The target is an acyl-CoA thioesterase from Amycolatopsis.

Target sequence: MEAPALQAPIRPDSSLSRRDRYPLWHDVPTRYGDLDPLGHVNNVAITRLYEEARVLFEQTLRQRHAFRPARGMLVQLNVHYLGETRYPEPVQIGTGIKRLGRASYTLAQAMYQGGRCVGVSDATVAHVPADGPGPLPDDFRSALETALLR

Starting binder sequence: SKTEEEKERDEALDKLYVQLAAIQLKAAQNPDEDYSEEFKEGERLARKAGELDGEFTPEEIDEIVEFFLEMLRRIIEEAKKAKAAAQ

This is the structural model for those sequences.
């Protein structure tokens, strides 16, 4: 399931670019095939890099905690481009929980390359078990609580 | 630790995002139903969250509300298109 194409008109909280806000960091390689004609990583690829880091974030939490995967629906995604991303250097993506609700949560992410923040993003997930939206399982909630945005 | 206003904002956001998911699921099966009550609740929740955030002007709050209402319209429109394509 995919968020609508509209970009929220909200400017991001400027503190989301700070490296020290993020409890977990993952390196994600850039790919030559993701370059636009000007030689920069294209915006679609930027979205995939954030998604890769979200997958790695969950894997890191699972290494630390026993929980069942929670079935979720991405209901909103905001991506803000603050600088150009280049190849072949990898990006470093920090991830933390910006908001933890009863039945949904928002991850915030910052993307760094060469020590410079090149973007920020947030992604909101609603928990959707087979019977429709419902509360986050306690084990999953507990794992998310260990990775709150600072 | 959260202030009481931050807790209320987060509750409103949680309800709003759960409502978006619920509407997407319902509209997939019932795209031609009347969703005006869901629109009213979505507007109320989005405005409440925007006001409680404390960092938005009234004009920015109006834009946020319209953004969520447009998301709701698109969810229903896409569900109608999918139903028509399946027939």
């Amino acid at each position: 399931m995919e968020a609508p194409a509209l970009q929220a008109p909200i400017r991001p909280d400027s503190s989301l670019s700070r490296r020290d806000r993020y409890p977990l960091w993952h390196d994600v390689p850039t790919r030559y095939g993701d370059l636009d004609p000007l030689g920069h990583v294209n915006n679609v690829a930027i979205t995939r890099l954030y998604e890769e880091a979200r997958v790695l974030f969950e894997q890191t939490l699972r290494q630390r905690h026993a929980f069942r995967p929670a079935r979720g629906m991405l209901v909103q995604l905001n991506v803000h481009y603050l600088g150009e991303t280049r190849y072949p250097e990898p990006v470093q993506i920090g991830t933390g929980i910006k908001r933890l609700g009863r039945a949904s949560y928002t991850l915030a992410q910052a993307m760094y390359q060469g020590g410079r923040c090149v973007g920020v993003s947030d992604a909101t997930v609603a928990h959707v078990p087979a019977d429709g939206p419902g509360p986050l399982p306690d084990d999953f909630r507990s794992a998310l609580e260990t990775a709150l945005l600072r | 630790s959260k202030t009481e206003e931050e807790k209320e904002r987060d509750e409103a956001l949680d309800k709003l995002y759960v409502q978006l998911a619920a509407i997407q699921l319902k509209a997939a099966q019932n795209p031609d139903e009347d969703y005006s009550e869901e629109f009213k609740e979505g507007e109320r929740l989005a405005r409440k969250a925007g006001e409680l955030d404390g960092e938005f002007t009234p004009e920015e709050i109006d834009e946020i509300v319209e953004f969520f209402l447009e998301m709701l319209r698109r969810i229903i429109e896409e569900a109608k298109k999918a139903k028509a394509a399946a027939q």

Every structure and every verdict on binding here was computed, and none was measured.

The first step was Glu63Val, in binder helix 3, where the glutamate lay against target Pro9. Predicted binding was about the same, so the starting design remained the incumbent. Valine met the same proline, suggesting that this contact did not need a charge.

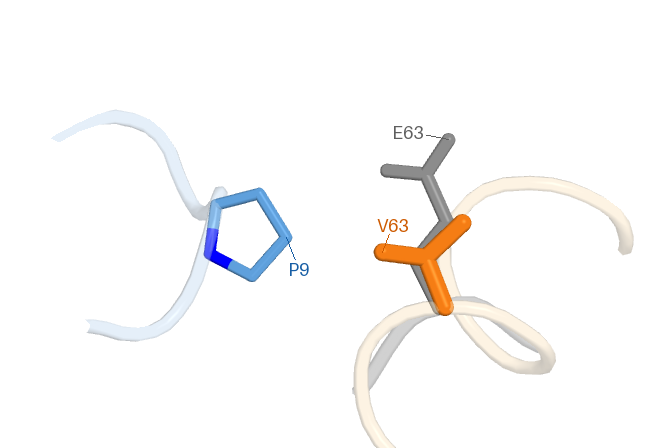
Glu63Val beside target Pro9, with the old side chain gray, the new one orange and target residues blue. These views use one predicted model apiece and draw its polar contacts as dashes; only those that persist from model to model count as bonds in the text.

Asp14Met altered a helix 1 residue that nestled against target Gly101, Arg102 and Ala103, hydrogen-bonding to the backbone of residues 102 to 104 and to the Ser104 side chain. Predicted binding was far weaker, and the binder could not be placed reliably. A carboxylate is well suited to accepting hydrogen bonds from a loop's backbone, a role methionine probably could not fill.

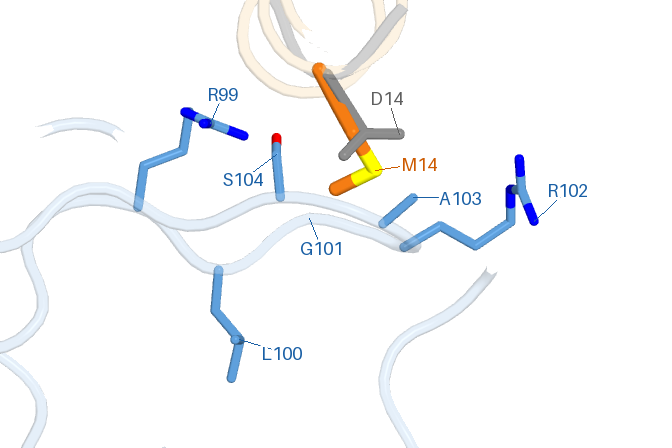
Asp14Met, laid onto the earlier pose, with target residues Arg99 to Ser104.

Ala21Phe enlarged a helix 1 residue that grazed target Met73, Val75, Ala126, Val128 and Pro133. The variant came out far behind in the prediction, without a dependable binding mode. Although this patch is hydrophobic, it probably left too little room for a ring.

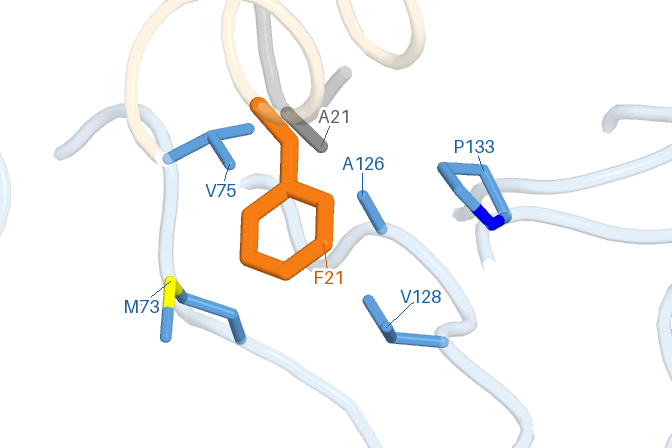
Ala21Phe among target Met73, Val75, Ala126, Val128 and Pro133.

Next door, Ala22Lys replaced an alanine resting on target Pro133. The prediction hardly moved, and the incumbent stayed. Lysine kept the proline contact, presumably with its charged tip in solvent, while binder Val18 lost touch with target Ala103.

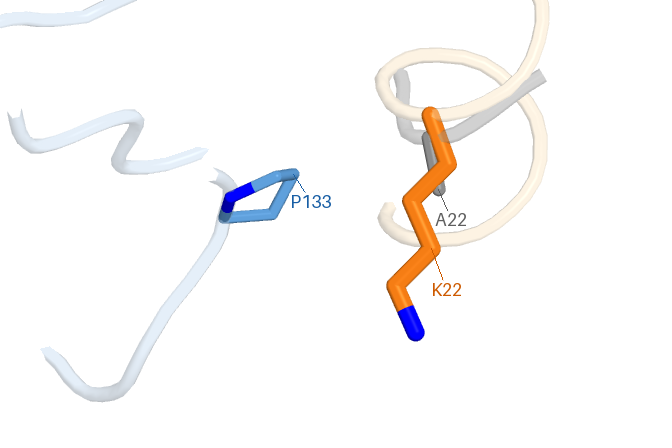
Ala22Lys beside target Pro133.

Lys2Glu reversed a charge at the start of helix 1, where the lysine brushed target Leu100. Predicted binding was essentially unchanged, and the change was not kept. Glutamate made no lasting target contact, so the original one probably mattered little.

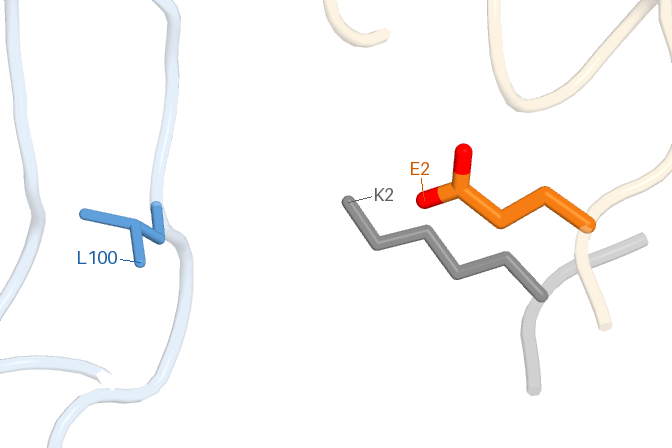
Lys2Glu near target Leu100.

The sixth step was Leu13Pro/Asp14Phe/Leu25Phe/Ile64Ser. Besides the loop-binding aspartate, it replaced Leu13, which lay on target Arg99, Leu25, on target Met73, Val128 and Pro133, and Ile64, on target Ile10. The set was predicted to impair binding severely, and no credible complex emerged. Losing the aspartate might have sufficed, though proline could also have distorted helix 1.

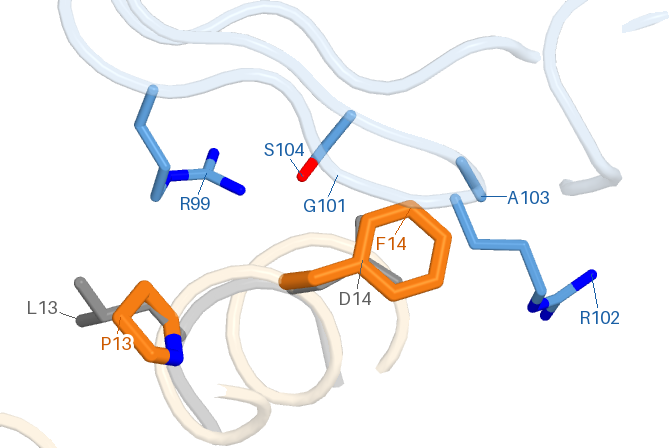
Asp14Phe and Leu13Pro, laid onto the earlier pose, with target Arg99 and Gly101 to Ser104.

Tyr17Leu removed a helix 1 ring that covered target Val75, Gln76, Arg99 and Thr124 and hydrogen-bonded to Gln76. This was predicted to weaken binding greatly, leaving the binder's placement uncertain. Leucine probably lacked the reach and flat surface to span these strand residues.

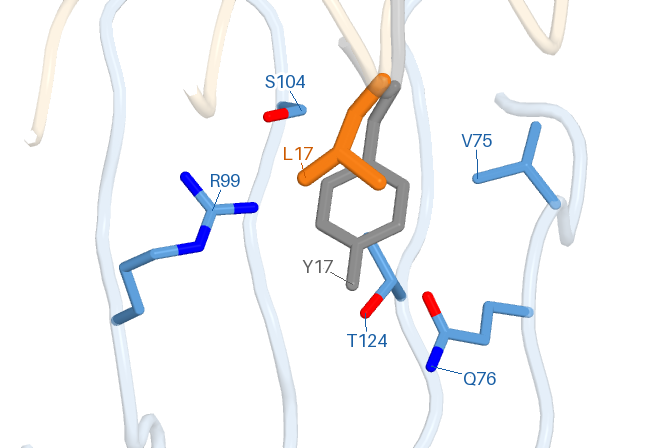
Tyr17Leu with target Val75, Gln76, Arg99, Ser104 and Thr124.

Ile64Leu exchanged isomers at the helix 3 position facing target Ile10. It came out ahead in the prediction and became the incumbent. Leucine met the same partner, so the contacts did not explain the gain, though leucine is generally more comfortable in a helix.

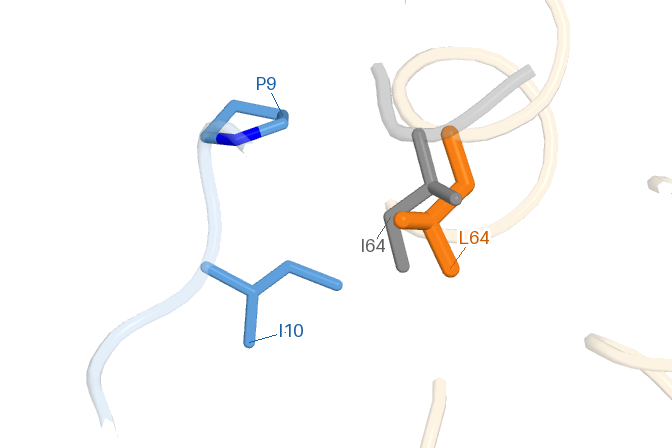
Ile64Leu beside target Pro9 and Ile10.

Leu13Asn put an amide in place of the leucine lying along target Arg99. Predicted binding was weaker. Asparagine only skimmed the arginine, suggesting that a nonpolar side chain better suited its hydrocarbon stem.

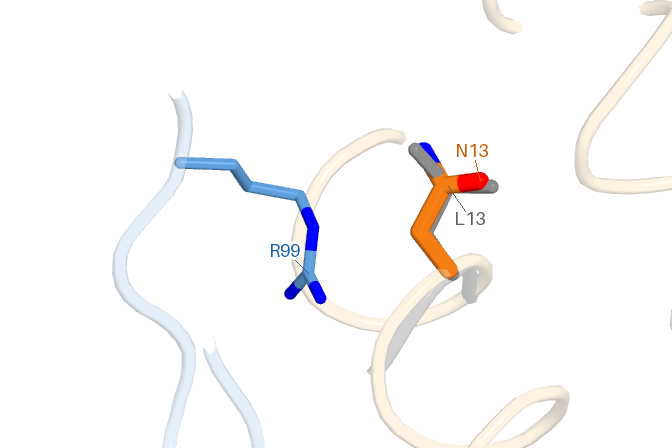
Leu13Asn beside target Arg99.

Tyr17Lys/Leu20Asp/Phe56His/Phe68Met replaced the tyrosine along with a loop phenylalanine touching target Ile10, while binder Leu20 and Phe68 had been in light contact with target Val75 and Gln76, respectively. The combination fell far behind in the prediction, with no trustworthy arrangement of the chains. Losing the tyrosine and bringing charge to a nonpolar surface were plausible, but inseparable, causes.

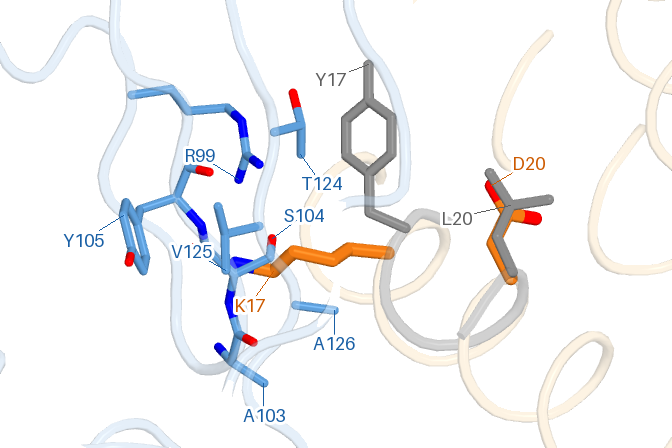
Tyr17Lys and Leu20Asp, laid onto the earlier pose, with target Arg99, Ala103 to Tyr105 and Thr124 to Ala126.

Met71Lys changed a helix 3 methionine that leaned on target Leu6. It was predicted to strengthen binding and was carried forward. Lysine kept that contact, reached target Gln76, and hydrogen-bonded to both Gln76 and the Val75 backbone. Its stem apparently stood in for methionine while its amine added polar anchoring. Binder Tyr17 lost its hydrogen bond to target Gln76, hinting that the ring mattered more than that bond.

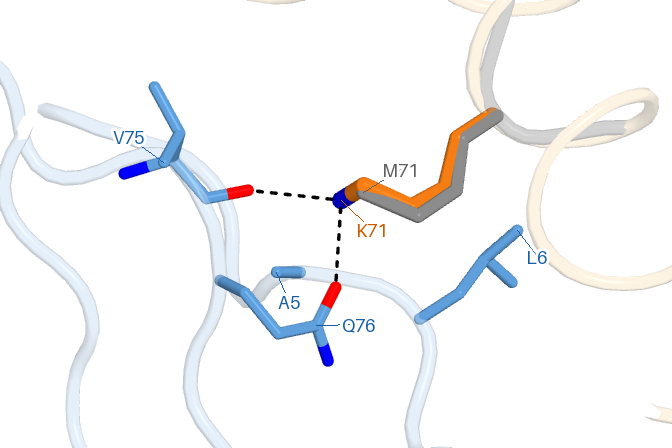
Met71Lys with target Ala5, Leu6, Val75 and Gln76.

Lys2Gly stripped the side chain from a position that now had no persistent target contact. Predicted binding was weaker. Glycine made no contact either, but binder Asp10 and Leu13 came off target Arg99, while binder Leu20 gained target Val75, and binder Glu55 and Glu60 engaged target Arg11. Since glutamate had been tolerated here, glycine may have loosened the helix.

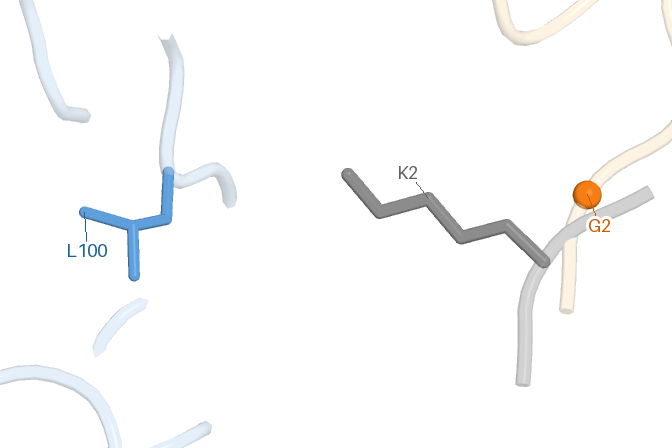
Lys2Gly near target Leu100.

In Tyr35Phe/Glu55Gln/Leu64Gln/Lys71Met, the first two were loop residues clear of the target, whereas Leu64 touched target Ile10 and Lys71 held target Leu6, Val75 and Gln76. The variant came out far behind in the prediction. Binder Gln64 and Met71 made only glancing contacts, and binder Phe67 left target Gln76, although binder Tyr17 regained its hydrogen bond there. Replacing both earlier gains was the likely cost.

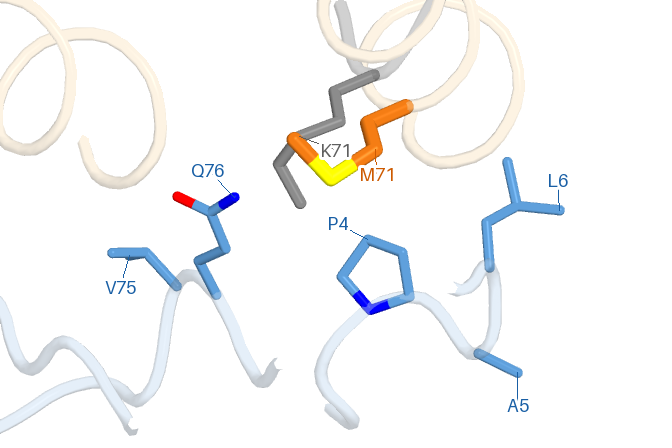
Lys71Met with target Pro4, Ala5, Leu6, Val75 and Gln76.

Asp14Ser offered the target's 101 to 104 segment a small hydroxyl in place of the hydrogen-bonding carboxylate. Predicted binding was much weaker, and no reliable complex formed. Polarity alone was apparently insufficient, since serine lacks aspartate's charge and reach.

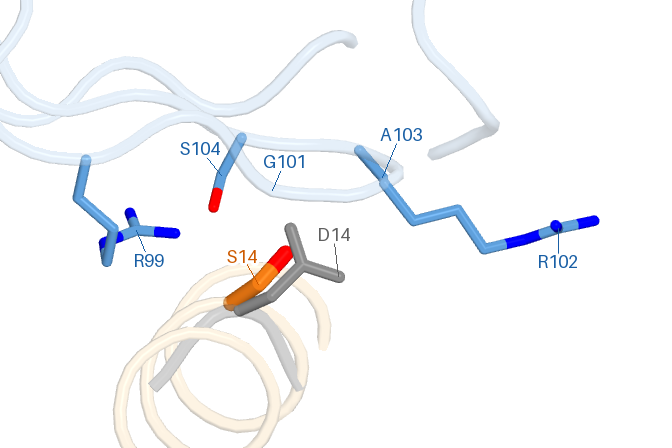
Asp14Ser, laid onto the earlier pose, with target Arg99 and Gly101 to Ser104.

Glu60Trp added bulk at a helix 3 position that had no regular partner on the target. It was predicted to impair binding. Tryptophan merely brushed target Pro9 and Arg11. Binder Glu55 and Phe56 engaged Arg11, but binder Phe56 and Leu64 lost target Ile10, and binder Lys71 no longer lay against target Gln76. The ring seemed to have displaced better contacts.

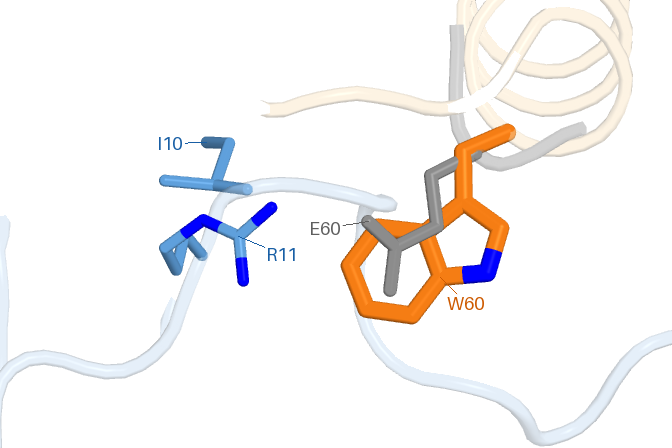
Glu60Trp near target Ile10 and Arg11.

Asp10Asn/Glu55Lys/Glu59Lys/Arg74Met changed an aspartate against target Arg99, two glutamates away from the interface, and an arginine against target Leu6. Together they were predicted to improve binding, and the variant became the incumbent. Binder Asn10 stayed on target Arg99 and hydrogen-bonded to it and to the Leu100 backbone, as suits an amide that both donates and accepts. Binder Met74 offered target Leu6 a nonpolar partner, the new lysines stayed clear of the target, and binder Leu25 lost target Val128. No single change could be credited.

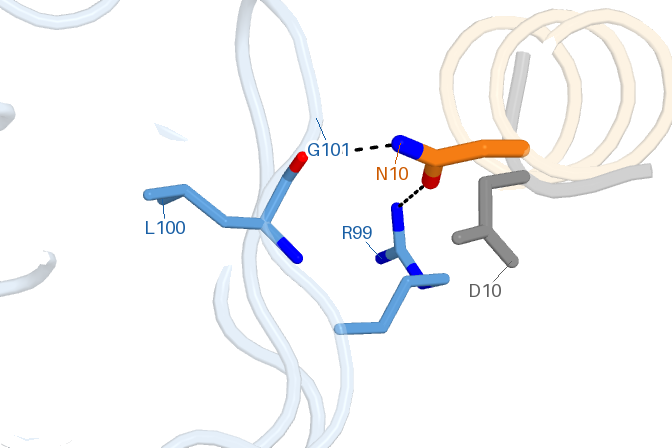
Asp10Asn with target Arg99, Leu100 and Gly101.

Leu13Tyr/Asp14Glu/Glu63Leu/Phe67Lys altered the residues on target Arg99, the 101 to 104 segment and Pro9, plus a helix 3 ring spread over target Leu6 to Pro9 and Gln76. Predicted binding was far weaker, and the binder shifted. Its Tyr13 and Lys67 held no contacts, Leu63 met target Leu6, and Asn10 lost its bonds. Binder Glu14 formed a salt bridge with target Arg99 but kept only part of the aspartate's network. Its extra length and the missing ring may both have contributed.

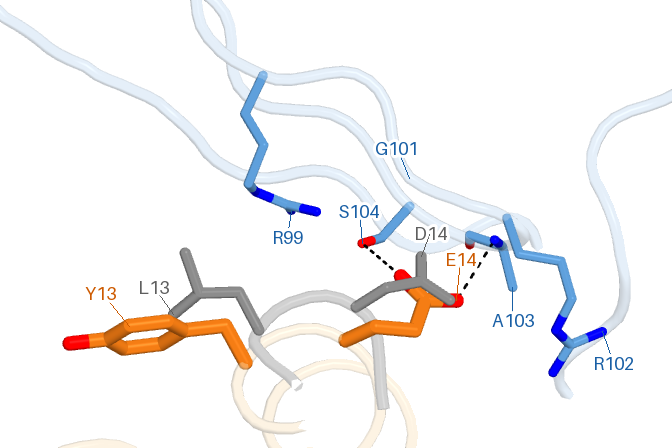
Asp14Glu and Leu13Tyr with target Arg99 and Gly101 to Ser104.

Phe67Asp/Glu70Gln/Lys71Ala/Glu78Ser reworked helix 3, replacing that same ring, a glutamate on target Leu6, the hydrogen-bonding lysine and a glutamate off the interface. This was predicted to weaken binding sharply. The binder moved, its Asp67 skimming target Pro4 and Leu6 and its Ala71 meeting Pro4, while its contacts to target Ile10 disappeared. Without the ring and the amine, helix 3 probably lost its footing.

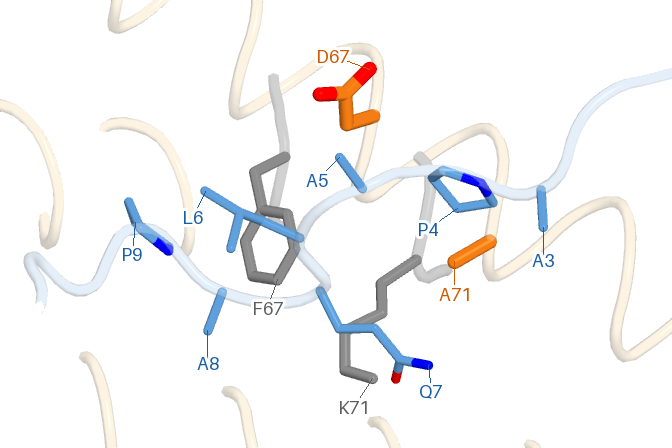
Phe67Asp and Lys71Ala with target residues Ala3 to Pro9.

Asn30Asp added a charge to a binder loop that stood apart from the target. The prediction was about level, and the incumbent stayed. Aspartate likewise found no partner, which probably explained the indifference.

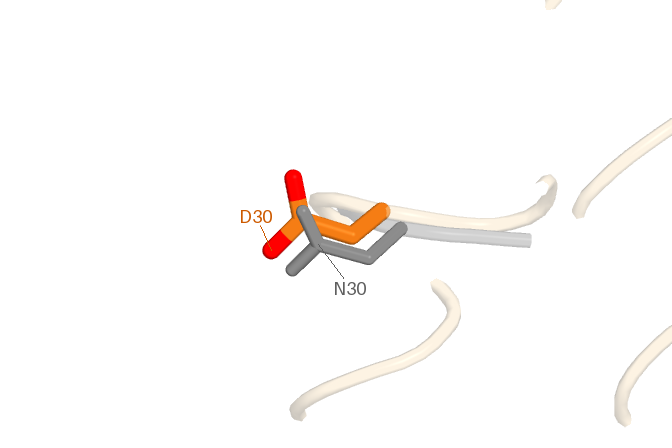
Asn30Asp, with no target residue close enough to draw.

The best design overall carried Asp10Asn/Glu55Lys/Glu59Lys/Ile64Leu/Met71Lys/Arg74Met. It came out far ahead of the start in the prediction, with a confidently modelled interface.

Its sequence was: SKTEEEKERNEALDKLYVQLAAIQLKAAQNPDEDYSEEFKEGERLARKAGELDGKFTPKEIDELVEFFLEKLRMIIEEAKKAKAAAQ

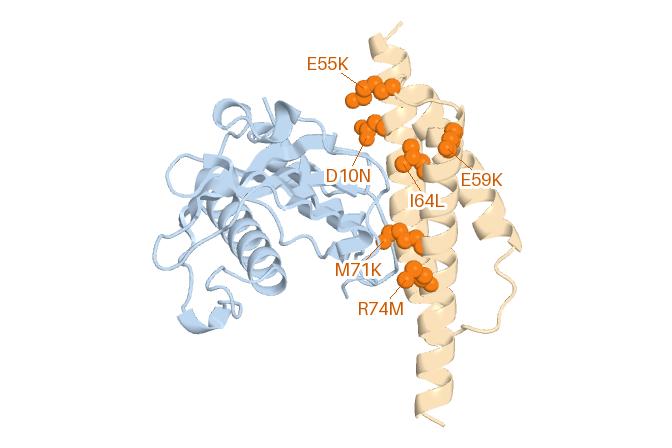
The final complex, with the target pale blue, the binder pale orange and the side chains that differ from the start as orange spheres.

On helix 1, the predictions favored aspartate at binder position 14 for the target's Arg102 to Ser104 backbone, tyrosine at 17 across target Val75, Arg99 and Thr124, leucine at 13 along target Arg99, and a small residue at 21. On helix 3, they favored leucine at 64, joining binder Phe56 on target Ile10, and lysine at 71 for target Val75 and Gln76. Support for binder Asn10, Met74 and the Phe67 ring over target Leu6 to Pro9 came only from combined changes. Binder positions 22, 30 and 63 tolerated the substitutions tried singly. The predictions argued against replacing Asp14 or Tyr17, adding large rings at 21 or 60, placing glycine at 2, and introducing polar side chains at the binder's nonpolar contacts with target Arg99, Ile10 and the Leu6 to Pro9 loop unless, like Lys71, they found hydrogen-bond partners.